Substitutions in a minibinder against cob(I)yrinic acid a,c-diamide adenosyltransferase

The target is cob(I)yrinic acid a,c-diamide adenosyltransferase from Clostridia.

Target sequence: MQRSFVQIYTGDGKGKTTAAFGLALRAAGRGKAVKIVQFMKGTDSGEAIAARGVGNIEVLRATECKKFFFDMSGKEKAKMRREALRVLPVIESWLDGADVIILDEALPAVSCGILDTEEILGIIKKRGKTEIVLTGRDAPKEILEEADLITEMKEIRHYYKQGVKAREGIEY

Starting binder sequence: QSEKERLRKAFEKKEKALKKEYYKELKEIEESGEDTEAREAFLRQNMNMEYFGLEGKLRRGLKEIKNQ

Structure prediction before any mutation:
């Protein structure tokens, strides 16, 4: 039986989520079962929409964040925490049959307190043959220590300083 | 003690800068009138990710001092 690994896509540059969905496409093209959970997203991006059209990829939005988090009340943050907690058993149920589980933006969810580090570590420890991919900036040390592969997206240059606004199909 | 205060002040400075940038960009999107709802949603998502990074760094920094 092939050993599973833990992958982290991190860094301040653009491309973390895009790379994770690219891996999902590659795995699905080879007949692998892929599950994607997105944290801290407010709406579907173009890649999420496209991925739902692939029969062996499933995309679940664990929490919705339709407000600048800075403007959220403690009650609103607690609600997001409860939403995230309800998704953890679903993720664990997938470890029995999924080849790849991508936890998109799970690292920011830990950073802001919507998930606990120990909850992610628990999934990693239970993964068996399932590959686990985490995305986001600023991974806790304990999670970094569990990773077998870490890829950093560095922002070297970005066109936003030239006044370019987010464009459908390119940024979202 | 003074290390904790330094970490909090650094966070507050960056937090203030991020908020100022968010509302400036939000106003520019609204004034443009093009794809405003979608662009505002994407701006909010990106600013949230930056904010989560700042808050996480503060929390981890404070925890590290406590464990010393």
């Amino acid at each position: 039986m092939q050993r599973s690994f833990v992958q982290i896509y991190t860094g301040d540059g653009k491309g973390k989520t895009t790379a994770a969905f690219g891996l999902a496409l590659r795995a699905a093209g080879r007949g692998k079962a892929v599950k994607i959970v997105q944290f801290m997203k407010g709406t579907d991006s173009g890649e999420a929409i496209a991925a739902r059209g692939v029969g062996n990829i499933e995309v679940l939005r664990a929490t919705e964040c339709k407000k600048f988090f800075f403007d959220m009340s403690g009650k609103e943050k607690a609600k997001m925490r409860r939403e995230a907690l309800r998704v953890l058993p679903v993720i664990e149920s997938w470890l029995d049959g999924a080849d790849v589980i991508i936890l998109d933006e799970a690292l920011p969810a830990v950073s802001c307190g919507i998930l606990d580090t120990e909850e992610i570590l628990g999934i990693i420890k239970k993964r068996g043959k399932t590959e686990i991919v985490l995305t986001g900036r600023d991974a806790p040390k304990e999670i970094l220590e569990e990773a077998d592969l870490i890829t950093e997206m560095k922002e070297i240059r970005h066109y936003y300083k030239q006044g370019v606004k987010a464009r459908e199909g390119i940024e979202y | 003690q003074s290390e904790k205060e330094r970490l909090r002040k650094a966070f507050e400075k960056k937090e203030k800068a991020l908020k100022k940038e968010y509302y400036k960009e939000l106003k520019e999107i609204e004034e443009s009138g093009e794809d405003t709802e979608a662009r505002e949603a994407f701006l909010r998502q990106n600013m949230n990710m930056e904010y989560f990074g700042l808050e996480g760094k503060l929390r981890r920094g404070l925890k590290e001092i406590k464990n010393q």

Every structure and binding effect described here is computed, and none is measured.

Step 1 makes the substitution E55I, and the predicted effect is strongly positive. Glu55, on the binder's second helix, only grazes the target's Phe69, Lys77, Ser111 and Cys112. Isoleucine settles against Phe69 and Cys112, while binder Leu18 and Tyr51 gain contact with target Phe68. A branched hydrocarbon probably suits this largely nonpolar patch better than a carboxylate, which is costly to remove from water. The variant becomes the parent sequence, the best design so far and the base for the next substitution.

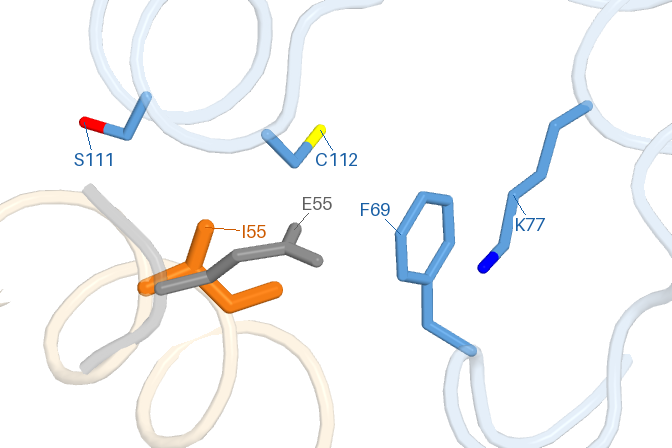
E55I beside target Phe69, Lys77, Ser111 and Cys112, with the old side chain in gray, the new one in orange and target residues in blue. Each close-up shows one of several predicted models, with close polar atoms joined by dashes; a bond that most other predictions lack is treated as absent in the text.

Step 2, F42H, leaves predicted binding essentially unchanged. Phe42 on the binder's second helix lies against target Ala166, Glu171 and Tyr172, and histidine keeps the same partners. Binder Gln45 loses a hydrogen bond to the backbone of target Gly42. The site appears to accept a smaller, more polar ring without preferring it, and the parent sequence keeps Phe42.

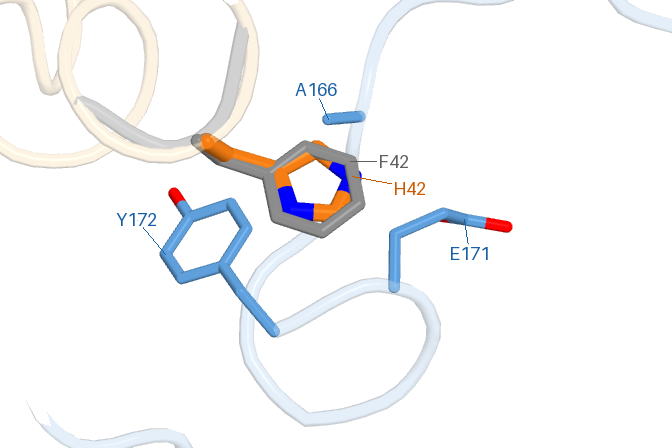
F42H with target Ala166, Glu171 and Tyr172.

In step 3, Y51N is predicted to diminish binding. Tyr51 on the binder's second helix rests against the target's consecutive aromatic residues Phe68, Phe69 and Phe70, whereas the shorter asparagine hardly reaches Phe69 and Phe70. Hydrogen bonds from binder Arg39 and Gln45 to the target backbone, at Ala166 and Gly42 respectively, also disappear. Lost aromatic packing is a plausible cost in this background. Tyr51 stays.

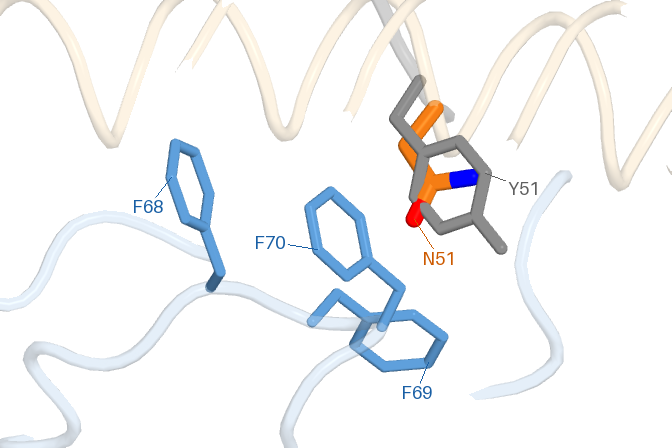
Y51N next to target Phe68, Phe69 and Phe70.

Step 4 introduces Y22S on the binder's first helix, and predicted binding is improved. The tyrosine contacts target Phe68, while the much smaller serine touches both Phe68 and Phe70. Neighboring binder Tyr23 gains packing against target Phe68, Phe70 and Asp71, although binder Glu15 leaves Phe70 and binder Leu18 and Lys19 leave Phe68. Removing the bulky ring may let the helix sit differently against the target's phenylalanines, giving Tyr23 a larger role. The parent sequence now carries Y22S+E55I.

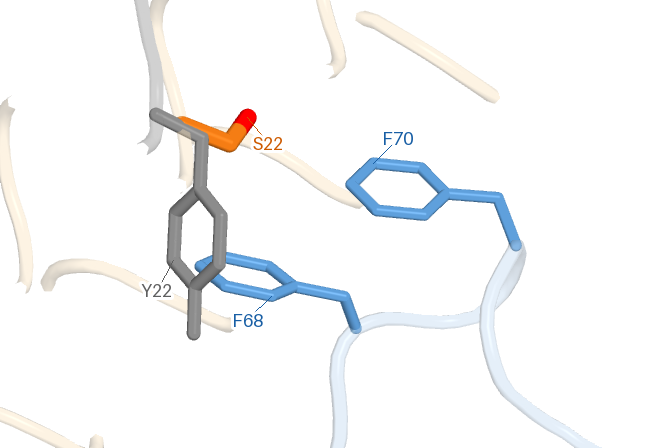
Y22S alongside target Phe68 and Phe70.

Step 5 tries Y51N on this new parent sequence, with a strongly negative predicted effect. Before the substitution, binder Tyr51 leans on target Phe69 and Phe70. Afterward the binder cannot be placed reliably on the target, so there are no new contacts to interpret. This background may depend heavily on the ring's packing, and the substitution is dropped.

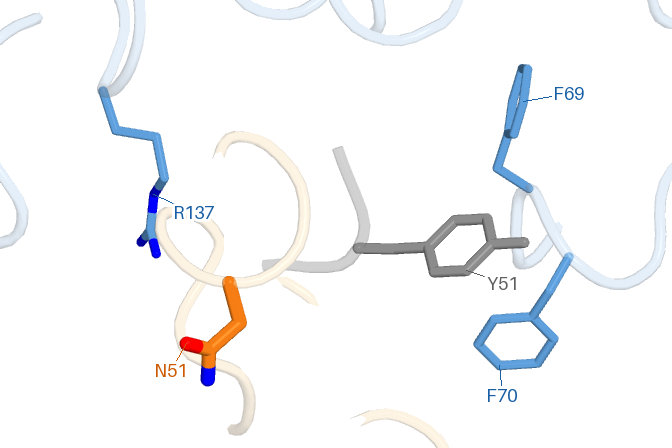
The Y51N variant laid onto the earlier design's pose, with target Phe69, Phe70 and Arg137.

With R44K in step 6, predicted binding is about the same. Arginine and lysine at this second-helix position both lie along target Lys67 and Phe68, plausibly through the hydrocarbon stretch that the two side chains share. Binder Leu43 picks up contact with target Phe68, and binder Glu50 loses its salt bridge to target Arg137. The substitution is not carried forward.

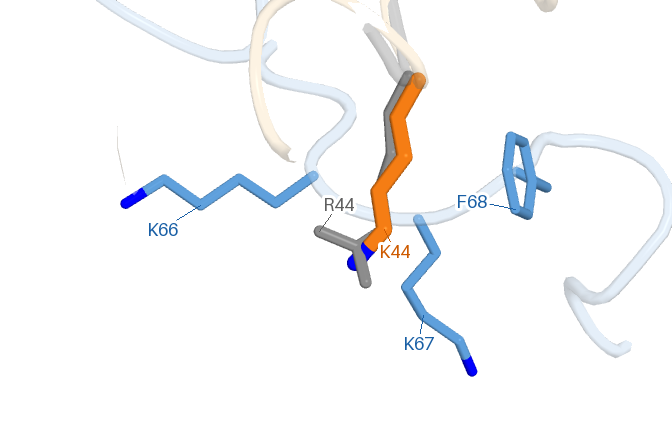
R44K near target Lys66, Lys67 and Phe68.

Step 7 is F52Y, and its predicted effect is neutral. On the binder's second helix, either ring sits against target Met40, Phe69, Pro108 and Cys112, and the added hydroxyl finds no hydrogen bond to the target. Contacts shift elsewhere: for example, binder Gln45 bonds to the backbone of target Gly42, while binder Glu25 loses a salt bridge to target Lys165. The parent sequence retains Phe52.

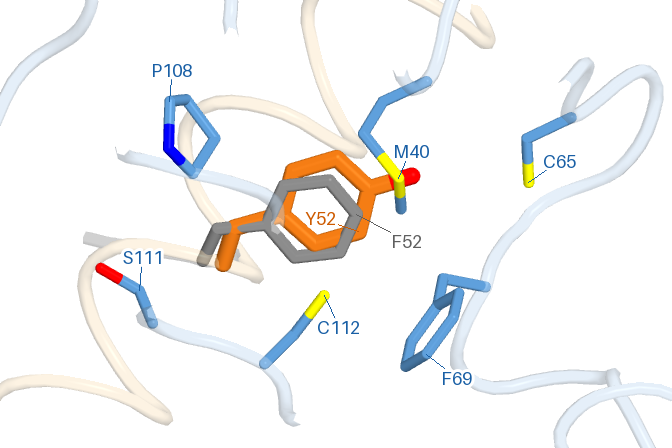
F52Y among target Met40, Cys65, Phe69, Pro108, Ser111 and Cys112.

E25D, in step 8, makes little difference to predicted binding. Glu25 on the binder's first helix touches and hydrogen bonds to target Tyr160, and it pairs with the charge of target Lys165. Aspartate, one carbon shorter, keeps only the hydrogen bond, while binder Gln45 gains one to the backbone of target Gly42. The salt bridge may be worth little, as is common where water competes for the charges. Glu25 remains.

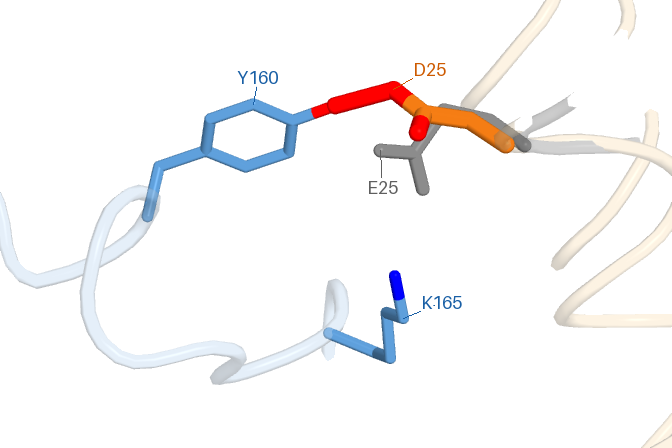
E25D with target Tyr160 and Lys165.

Step 9 makes A38M, and predicted binding holds roughly steady. Ala38 on the binder's second helix already touches target Tyr172, and the longer methionine finds no further partner. Binder Arg39 also comes against Tyr172, while the salt bridge from binder Glu25 to target Lys165 is lost. Extra bulk seems to fit here without helping, so alanine is kept.

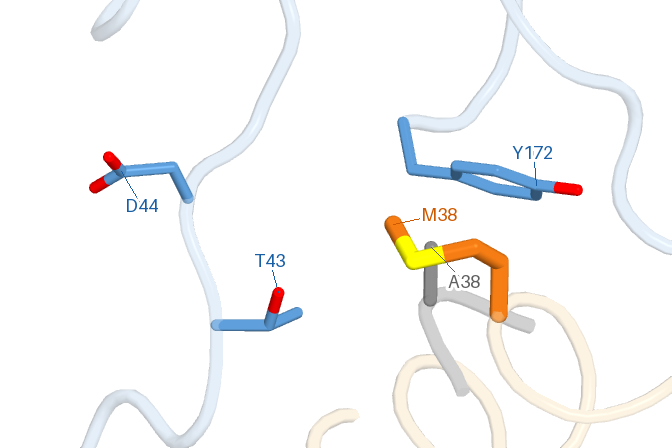
A38M beside target Thr43, Asp44 and Tyr172.

Step 10 combines R44I+Y51N+G53R, all on the binder's second helix, and the set is predicted to boost binding. Ile44 keeps the arginine's contacts with target Lys67 and Phe68 and adds Lys66. Asn51 gives up the tyrosine's packing against target Phe69, but still touches Phe70 and now hydrogen bonds to its backbone. Where Gly53 only brushes target Arg137 and Asp138, Arg53 lies against Arg137, despite bringing positive charges together. Binder Leu18 and Ile55 gain packing against target Phe70 and Phe69 respectively, and binder Met49 loses target Met40.

No single substitution can take the credit. Y51N is unfavorable alone in steps 3 and 5, so its effect probably depends on its neighbors, which may help position the amide for the backbone bond. All three substitutions join the parent sequence.

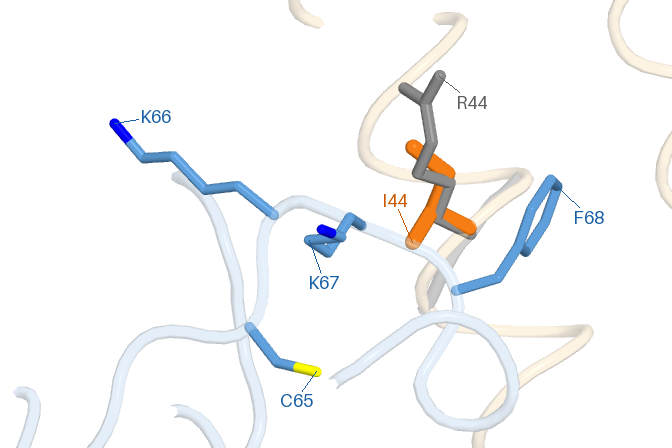
R44I with target Cys65, Lys66, Lys67 and Phe68.

In step 11, M47Q has no clear predicted effect. Methionine and glutamine are similar in length, and both reach target Phe68 from the binder's second helix, which suggests that this contact tolerates a polar tip. Binder Leu43 also meets Phe68, while binder Glu25 and Glu28 lose their salt bridges to target Lys165. Met47 stays.

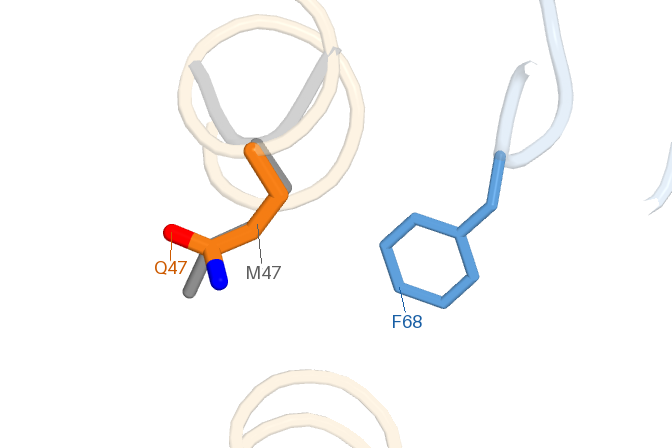
M47Q next to target Phe68.

Step 12, I55A, is predicted to diminish binding sharply. Binder Ile55 fits against target Phe69 and Cys112, but alanine holds no consistent contact with the target. Binder Asn51 loses its bond to the target Phe70 backbone, and binder Glu25 its pairing with target Lys165. Binder Asp35 gains a hydrogen bond to target Tyr172 but approaches the like charge of target Glu168. Together with step 1, this suggests that position 55 needs a nonpolar side chain large enough to reach the patch. Ile55 is retained.

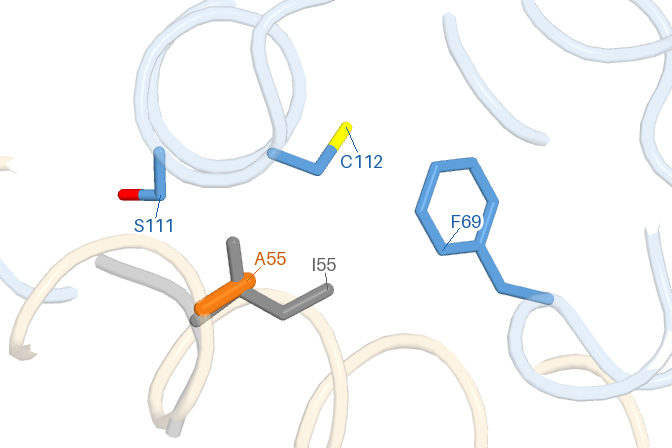
I55A near target Phe69, Ser111 and Cys112.

Step 13 introduces Q45K, and predicted binding is effectively unchanged. Gln45 on the binder's second helix rests against target Lys41, and lysine replaces that packing with a close approach of like charges. Binder Arg53 gains a salt bridge to target Asp138, while binder Glu25 and Glu28 lose theirs to target Lys165. The contacts do not clearly explain why the apparent repulsion is tolerated. The parent sequence keeps Gln45.

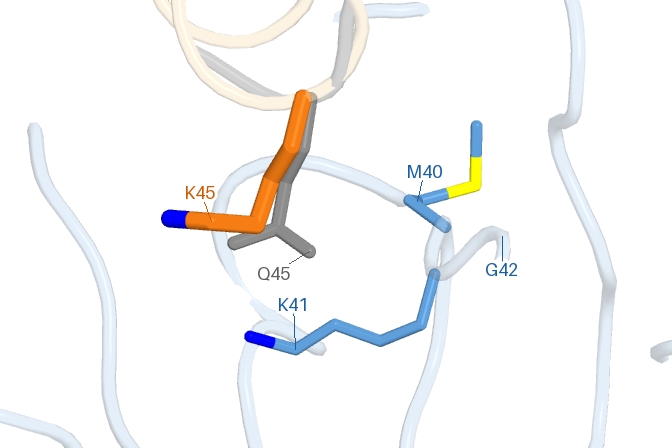
Q45K alongside target Met40, Lys41 and Gly42.

For F42H+Q45H+R53P in step 14, the predicted effect is about neutral. Binder His42 preserves the phenylalanine's contacts with target Ala166, Glu171 and Tyr172. Binder His45 still touches target Lys41 and adds packing and a hydrogen bond to Glu105. Binder Pro53 contacts target Arg137 and Asp138 without the arginine's like charge. Among other shifts, binder Leu26 and Ala41 lose target Phe68 and Thr43 respectively. Gains and costs may cancel, particularly since proline tends to strain a helix, but they cannot be separated here. None of the three is adopted.

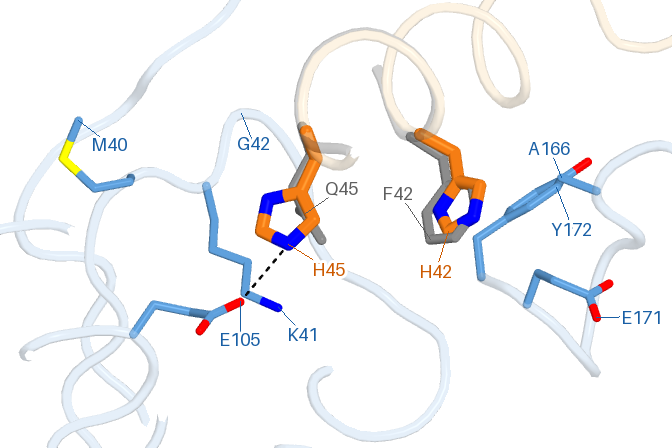
F42H+Q45H with target residues including Lys41, Glu105, Ala166, Glu171 and Tyr172.

Step 15 makes F52S, which leaves predicted binding much as it is. Serine keeps contact with target Pro108 and Cys112 but cannot match the ring's reach to Met40 and Phe69. Elsewhere, binder Leu43 meets target Phe68 and binder Asp35 bonds to target Tyr172. Why so much packing can be spared is unclear, though the ring evidently matters less here than its contacts suggest. Phe52 remains in the parent sequence.

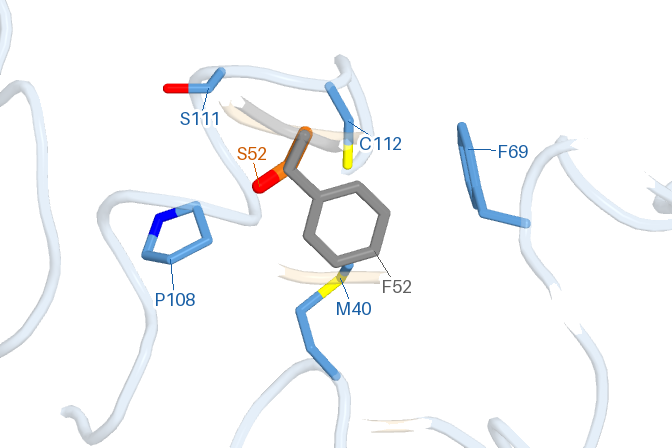
F52S among target Met40, Phe69, Pro108, Ser111 and Cys112.

With I44K in step 16, predicted binding shows no appreciable change. Lysine keeps the isoleucine's contacts with target Lys67 and Phe68 and loses Lys66. Binder Arg53 pairs with target Asp138, while binder Glu25 parts from target Lys165. Isoleucine itself therefore seems unnecessary for holding the gain of step 10. The substitution is not carried forward.

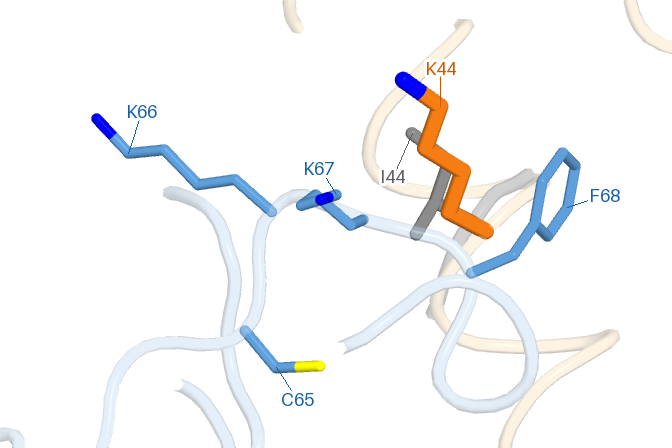
I44K beside target Cys65, Lys66, Lys67 and Phe68.

The best design is the parent sequence from step 10, carrying Y22S+R44I+Y51N+G53R+E55I. Its predicted binding is greatly improved over the start, and its interface is modelled with confidence.

Final binder sequence: QSEKERLRKAFEKKEKALKKESYKELKEIEESGEDTEAREAFLIQNMNMENFRLIGKLRRGLKEIKNQ

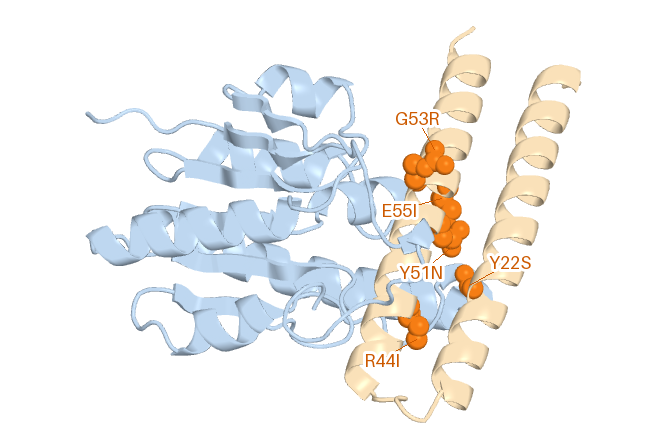
The whole final complex, with the target in pale blue, the binder in pale orange and side chains that differ from the start as orange spheres.

The predictions favor a binder that covers the target's Phe68, Phe69 and Phe70 and the adjoining Cys112. The clearest preference is for a substantial hydrophobic side chain at binder position 55, where isoleucine far outperforms glutamate and alanine. On the binder's first helix, a small serine is favored over tyrosine at position 22, beside a Tyr23 that packs against the target's rings and bonds to its Asp71. Binder position 51 is served by an aromatic ring, or by a backbone-bonding asparagine when introduced with R44I+G53R. The final model also has binder Asn48 bonding to the target backbone at Lys67 and Phe69, and binder Arg59 doing so at Val110 and Ser111, though neither is tested by substitution.

Binder positions 25, 38, 42, 44, 45, 47 and 52 accept the single substitutions tried with little predicted effect, and salt bridges to target Lys165 appear dispensable. The predictions argue against a very short or acidic side chain at binder position 55, a bulky ring at 22, and exchanging the ring at 51 for asparagine on its own.